Varying a nanobody against a Methanobrevibacter plasmid stabilization system protein

The target, possibly one domain of the full protein: MSLKKDTYNITLTPSADKYLKHLSKRNKDDVKRIIDTIKEIPDNQYNYKSLEGKFKGAKRARTGDYRIIFTINKKNKPFEIRIHEIGLRKNIYK

The starting nanobody: QVQLQESGGGLVQPGGSLRLSCAASGFTFSTYGPGWFRQAPGKEREFVAASFASYGYWNYADSVKGRFTISTDNAKNTVYLQMNSLNSGDTAVYYCAAISRNEFFMGLPNHYDYWGQGTQVTVSS

The site combined a target strand, Tyr8 to Leu12, with a helical surface where Leu20, Ile35 and Ile38 lay among charged residues such as Asp17, Lys21 and Lys39. The nanobody's CDR3 ran along the strand and its CDR2 met the helices. Numbering is sequential along each chain, with no antibody scheme, and all mutations are in the nanobody. Every structure and effect described here was predicted by computer, and binding was never measured. Each mutant was compared with its parent, the best design up to that point.

The first mutant was Y55R+F104Y. Tyr55 in CDR2 had hydrogen-bonded to the target's Asp17 and rested against Leu20, Lys21 and Ile35. Phe104 in CDR3 had paired its backbone with the target's Ile10 and reached Leu12, Ile35, Ile38 and Lys39. Predicted affinity fell, and the mutant could not be placed reliably. A charge or a hydroxyl may have been unwelcome among these hydrophobic groups.

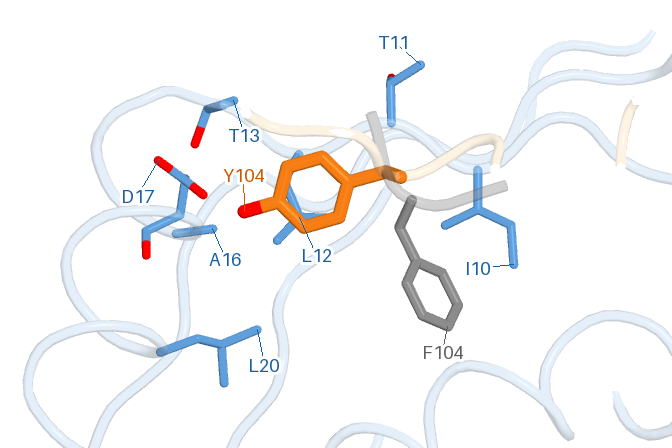
F104Y, overlaid on the parent's pose near the target's Ile10, Leu12 and Leu20, with the old side chain gray, the new one orange and target residues blue. In every panel, a dashed line is a polar contact in that particular model; the text counts only contacts that most of the models share.

Next came Y57L+M106L+H111N. Tyr57 had lain against the target's Lys32 and Ile35 and hydrogen-bonded to Asp36 and Lys39, while Met106 had touched Ile10 and Lys39, and His111 had touched Asn9. The mutant came out behind in the prediction. Its binding mode was uncertain, so no single mutation could be blamed.

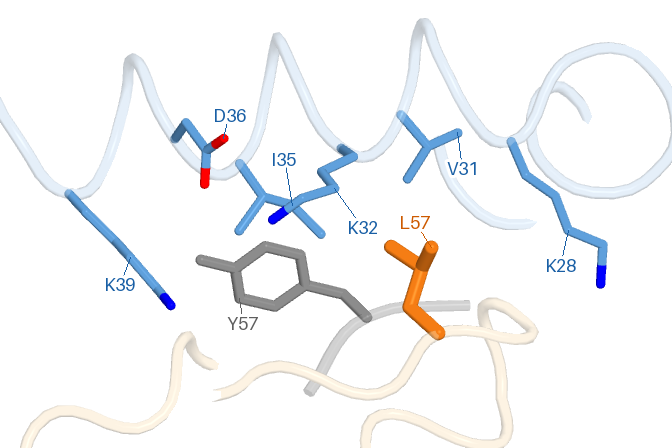
Y57L beside the target's Lys32, Ile35, Asp36 and Lys39.

N102R+H111T changed two CDR3 residues: Asn102, which grazed the target's Leu12 and Asp17, and His111, which leaned on Asn9. Predicted affinity was about unchanged, and the parent stayed. Without a dependable model of the complex, the new side chains could not be judged.

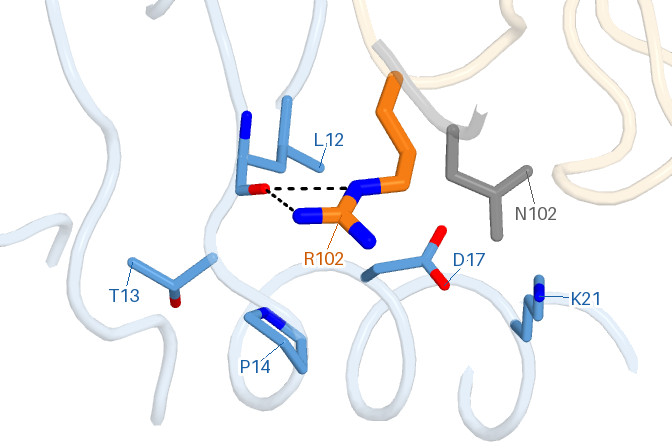
N102R near the target's Leu12, Pro14 and Asp17.

S54D+Y55F+Y57N altered CDR2. Ser54 had touched the target's Lys21 and made a backbone hydrogen bond to Ser24, and the two tyrosines had bonded to Asp17, Asp36 and Lys39. Affinity fell in the prediction, which gave no clear placement. Phenylalanine lacks the hydroxyl that probably linked Tyr55 to Asp17, one possible cost among several.

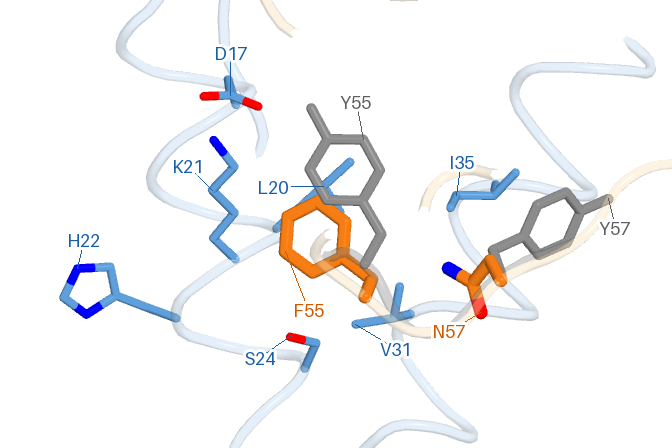
Y55F+Y57N, overlaid on the parent's pose, with the target's Asp17, Leu20, Lys21 and Ile35.

In N102R+E103N+F105N, Asn102 again gave up its light touch on the target's Leu12 and Asp17. Glu103 had rested on Thr11, and Phe105 had only brushed Asn9. Predicted affinity rose sharply, and this mutant became the parent. Arg102 paired its backbone with the target's Leu12 and lay against Pro14 and Asp17. Asn103 hardly touched the target, but Asn105 hydrogen-bonded to the Ile10 backbone, and His111 gained a bond to Asn9. CDR3 seemed to grip the strand more fully, though N102R had brought no gain alongside H111T, so the credit belonged to the combination.

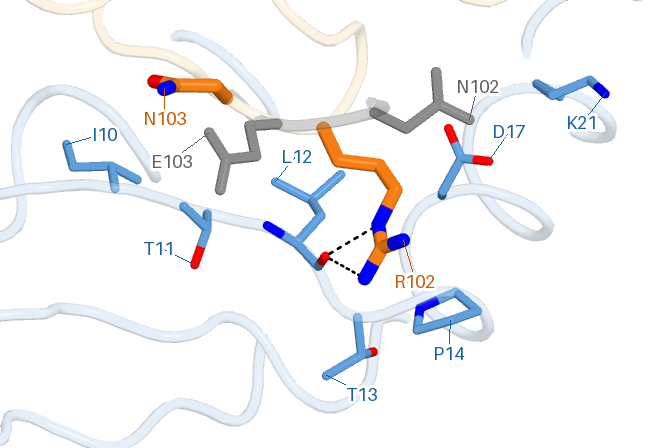
N102R+E103N along the target's Ile10, Thr11, Leu12, Pro14 and Asp17.

N110E+H111T replaced Asn110, which had no lasting contact, and His111, now hydrogen-bonded to the target's Asn9. The mutant came out far behind in the prediction. Neither new residue engaged the target steadily, although Asn105 gained a bond to the backbone of the target's Tyr8. Losing the Asn9 contact with nothing in its place may have hurt, as may the added charge.

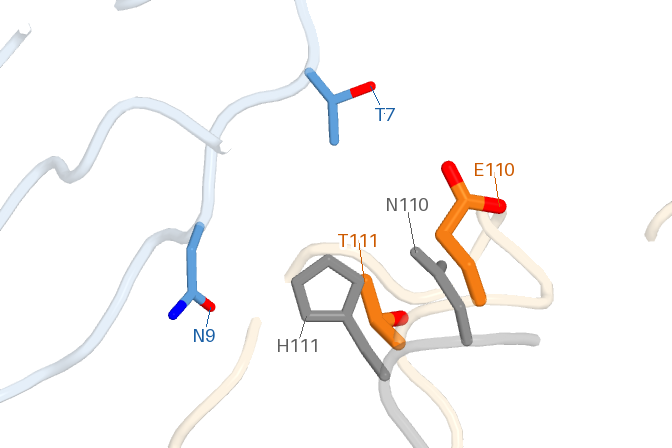
N110E+H111T near the target's Thr7 and Asn9.

Y55I+Y57L+N103S+F104Y removed both CDR2 tyrosines, with their bonds to the target's Asp17, Asp36 and Lys39. It also changed Asn103, in faint contact with Ile10, and Phe104, nestled among Ile10, Leu12, Leu20, Ile35 and Ile38. Predicted affinity fell steeply, and no trustworthy complex emerged. Like the first mutant, it had lost Tyr55 and put a hydroxyl at 104, making both changes suspects.

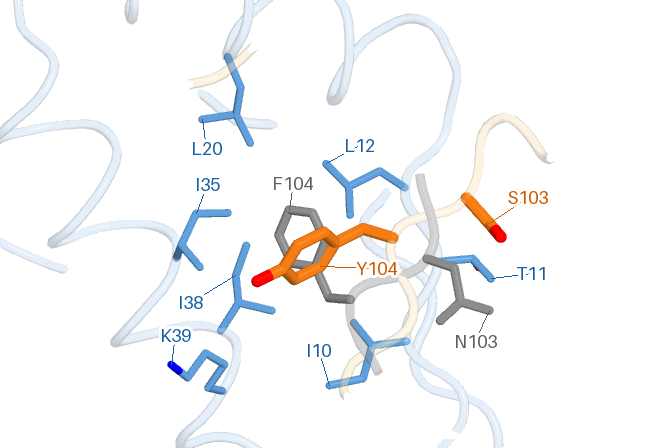
N103S+F104Y with the target's Ile10, Leu12, Leu20, Ile35 and Ile38.

S54P+Y57Q exchanged Ser54, whose backbone bonded to the target's Ser24, and Tyr57, which spanned Lys32, Ile35, Asp36 and Lys39. This pair came out behind in the prediction. Pro54 kept the backbone bond. Gln57 bonded to the backbone of the target's Lys28 and touched Val31, Lys32 and Ile35, while Phe52 settled on Ile35. The bonds to Asp36 and Lys39 were gone, a loss these new contacts may not have offset.

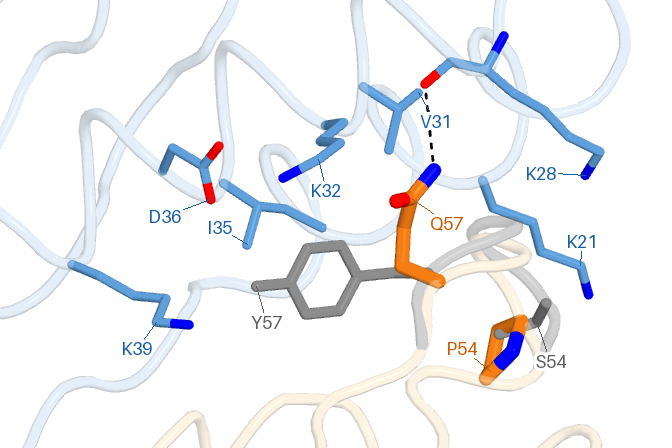
S54P+Y57Q near the target's Lys21, Lys28, Val31, Lys32 and Ile35.

In R101F+N105T, the outgoing Arg101 had formed a salt bridge with the target's Asp17, though close to the like charge of Lys21. Asn105 had touched Asn9 and bonded to the Ile10 backbone. A large fall in predicted affinity followed, with the binding mode unresolved. Phenylalanine cannot form a salt bridge, and the shorter threonine might not reach the strand, so either could have mattered.

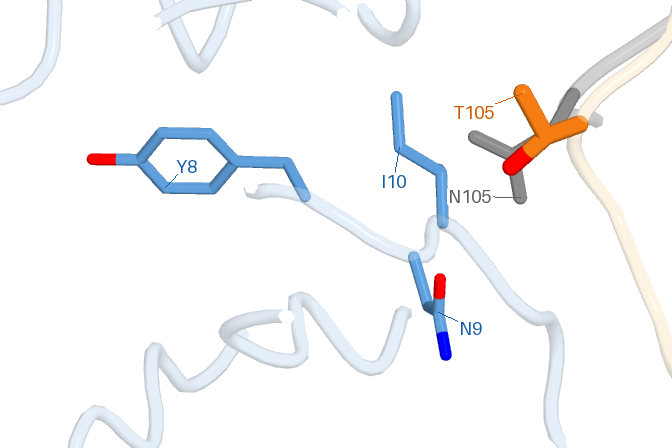
N105T, overlaid on the parent's pose, beside the target's Tyr8, Asn9 and Ile10.

Y57L+F104V+L108P took Tyr57 from its contacts between the target's Lys32 and Lys39, and Phe104 from the hydrophobic patch around Ile10, Leu12 and Ile35. Leu108 had only skimmed Lys5 and Asp6. The prediction put the mutant far behind. Its placement was too uncertain to show why.

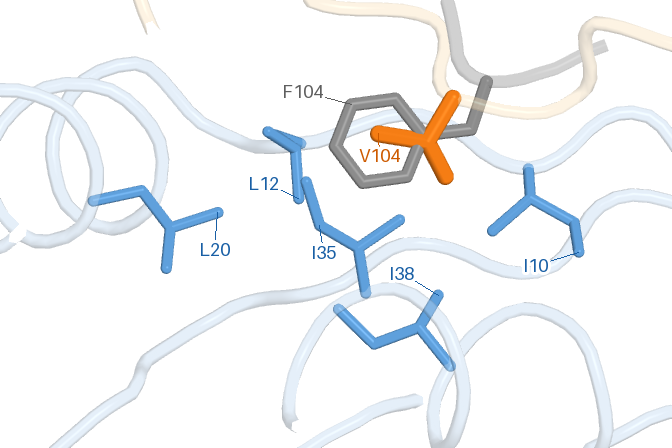
F104V among the target's Ile10, Leu12, Leu20, Ile35 and Ile38.

G33N+Y57L+S100G+F104V made the same exchanges at Tyr57 and Phe104, and also changed Gly33 in CDR1 and Ser100 in CDR3, neither in steady contact with the target. It came out far ahead in the prediction and became the parent. Val104 kept the backbone pairing with the target's Ile10 and touched Ile10 and Leu12, while Leu57 lay against Lys28, Val31 and Lys32. Phe52 reached Ile35, Tyr55 reached Val31 and Asn103 bonded to Asn9, though Ser54 lost its bond to Ser24. Asn33 and Gly100 stayed off the target. The contrast with the preceding mutant suggested that loop shape mattered: these two residues may have helped the loops settle, or proline may have hindered them in that setting.

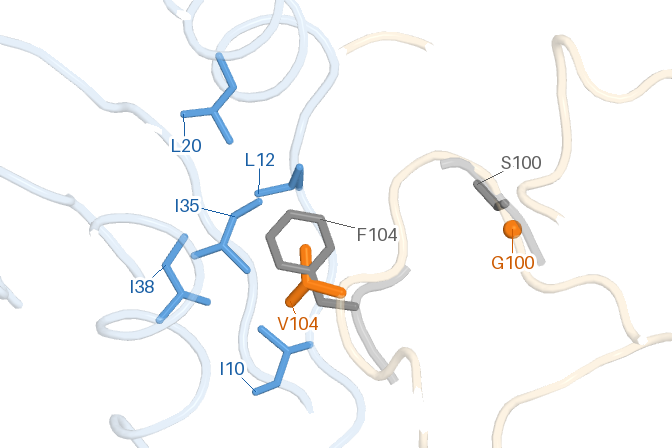
S100G+F104V with the target's Ile10, Leu12, Leu20, Ile35 and Ile38.

F52Y+L108P changed Phe52, now on the target's Ile35, and Leu108, still barely reaching Lys5 and Asp6. Predicted affinity fell. Tyr52 stayed on Ile35 and Pro108 rested against Asp6, so the contacts offered no clear explanation.

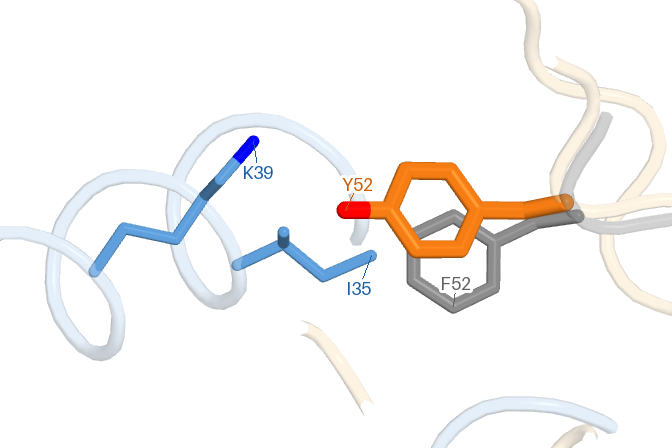
F52Y beside the target's Ile35 and Lys39.

In L57D+N59G, Leu57 had lain along the target's Lys28, Val31 and Lys32, and Asn59 had grazed Lys32 and Lys39. The mutant finished far behind in the prediction. Neither new residue held a contact, and Tyr55 slipped off the target's Ile35. Aspartate might seem a match for lysines, but this spot probably favored a side chain able to cover their hydrocarbon stems. Glycine may also have loosened the loop.

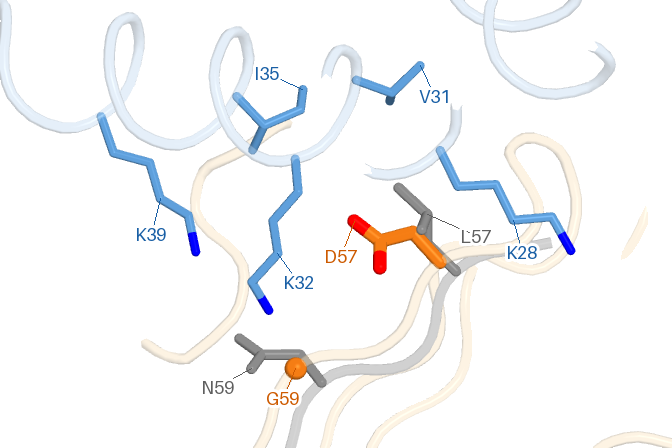
L57D+N59G near the target's Lys28, Val31, Lys32 and Lys39.

F52K+L108R put positive charges in place of Phe52, on the target's Ile35, and Leu108, near Lys5 and Asp6. Predicted affinity fell. Lys52 still touched Ile35 but sat close to the target's Lys39, and Arg108 found no steady partner. Repulsion from Lys39 may have outweighed the contacts gained by Asn103 with Thr11 and by Val104 with Ile38 and Lys39.

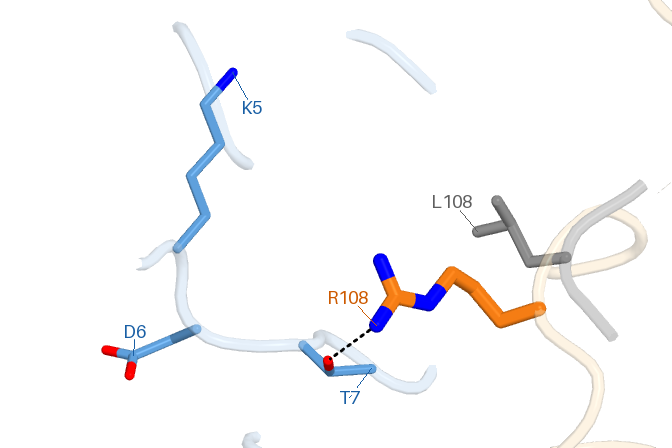
L108R near the target's Lys5, Asp6 and Thr7.

L108P+H111T replaced Leu108, with its faint hold on the target's Lys5 and Asp6, and His111, bonded to Asn9. Predicted affinity rose, and the pair was carried forward. Pro108 rested on the target's Thr7, Asn110 hydrogen-bonded to Thr7, and Thr111 lightly touched Thr7 to Asn9. Asn103 reached Thr11 and bonded to the Ile10 backbone, while Asn105 lost its bond there. Neither mutation had been part of a gain before, so together they may have reshaped the loop to follow the strand.

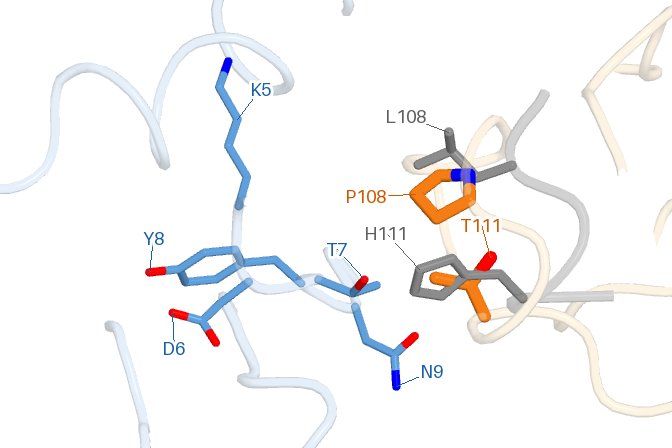
L108P+H111T along the target's Asp6, Thr7, Tyr8 and Asn9.

G56N+L57I+N59D+R102Y involved Gly56 and Asn59, which brushed the target's Lys28 and Lys39 respectively, Leu57 on Val31 and Lys32, and Arg102, paired with Leu12. The mutant came out about level in the prediction, and the parent was kept. Asp59 formed a salt bridge with Lys39, Ile57 touched Lys28 and Val31, and Asn56 grazed Lys28. Tyr102 preserved the backbone pairing but lost a further bond to Leu12 and the Pro14 contact, and Asn103 left Thr11. Gains and losses may have cancelled.

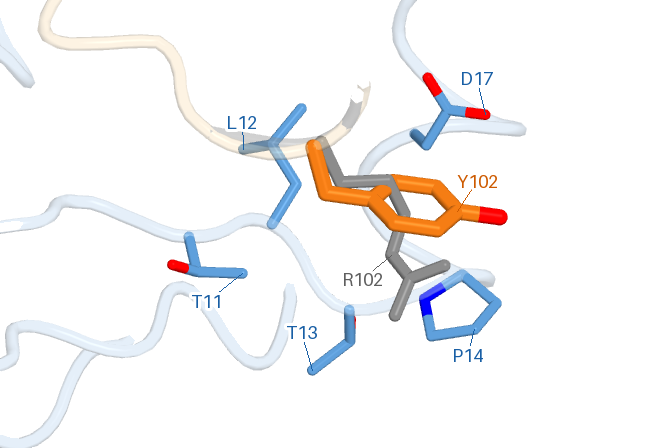
R102Y beside the target's Leu12, Pro14 and Asp17.

F52G+Y55S shortened Phe52, on the target's Ile35, and Tyr55, which bonded to Asp17 and covered Leu20, Lys21, Val31 and Ile35. Predicted affinity dropped a long way, leaving no credible placement. Serine could hardly fill the tyrosine's space, and every mutant lacking Tyr55 had come out behind, though always with other mutations present.

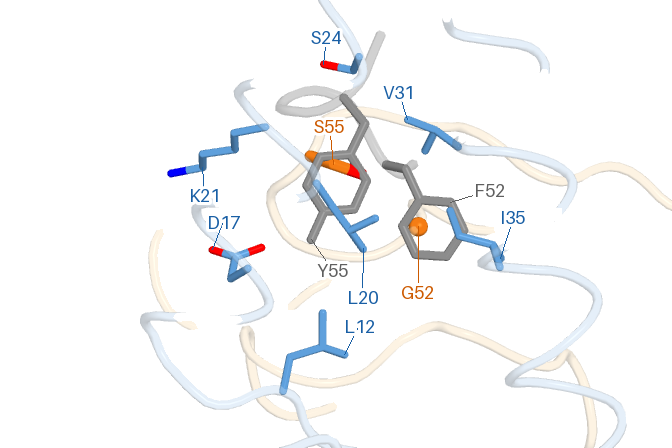
F52G+Y55S with the target's Asp17, Leu20, Lys21, Val31 and Ile35.

F52S+G107E replaced Phe52, again on the target's Ile35, and Gly107, which had no steady contact. The mutant came out ahead in the prediction and became the parent. Glu107 formed a salt bridge with the target's Lys39, and Ser54 touched Lys21. Ser52 made no lasting contact, Leu57 left Val31, and Asn103 left Thr11. The salt bridge was a plausible source of the gain, though it was not isolated, and the ring at 52 appeared dispensable.

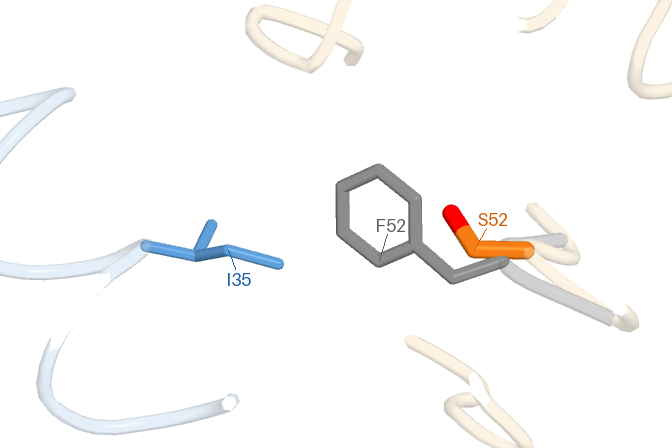
F52S near the target's Ile35.

This was the best design overall, with a confidently modelled interface and a predicted affinity far above the start. It carried G33N+F52S+Y57L+S100G+N102R+E103N+F104V+F105N+G107E+L108P+H111T.

Its sequence: QVQLQESGGGLVQPGGSLRLSCAASGFTFSTYNPGWFRQAPGKEREFVAASSASYGLWNYADSVKGRFTISTDNAKNTVYLQMNSLNSGDTAVYYCAAIGRRNVNMEPPNTYDYWGQGTQVTVSS

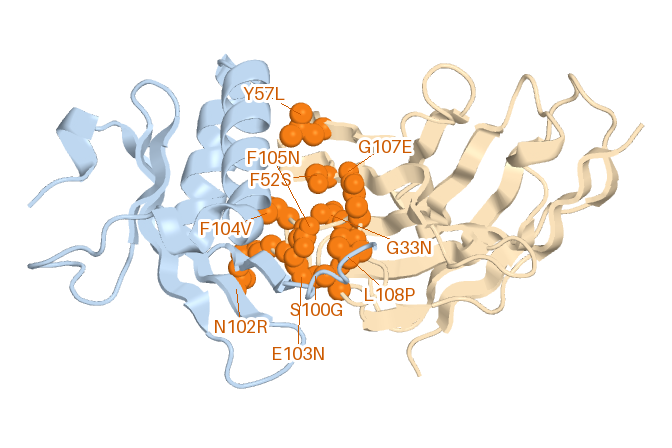
The whole final complex, with the target pale blue, the nanobody pale orange and side chains that differ from the start as orange spheres.

For this target, the predictions favored a CDR3 that followed the exposed strand. The backbones at 102 and 104 paired with the target's Leu12 and Ile10, with arginine at 102 also covering Pro14 and a compact hydrophobic valine sufficing at 104. Asparagines at 103, 105 and 110 supplied hydrogen bonds from the target's Thr7 to Ile10, supported by Pro108 on Thr7 and Thr111 on Asn9. On the helices, the predictions favored tyrosine at 55, covering the hydrophobic patch while bonding to Asp17, and an uncharged side chain such as leucine at 57, against Lys32. Complementary charges completed the interface, with Arg101 facing the target's Asp17 and Glu107 facing Lys39.

The predictions disfavored mutants that lost Tyr55 or Arg101, put tyrosine at 104 or aspartate at 57, or brought a positive charge near the target's Lys39. All these mutations came in combinations, and Y57L, F104V, L108P and H111T each appeared in both gains and losses, so any such preference should be judged together with the rest of the loops.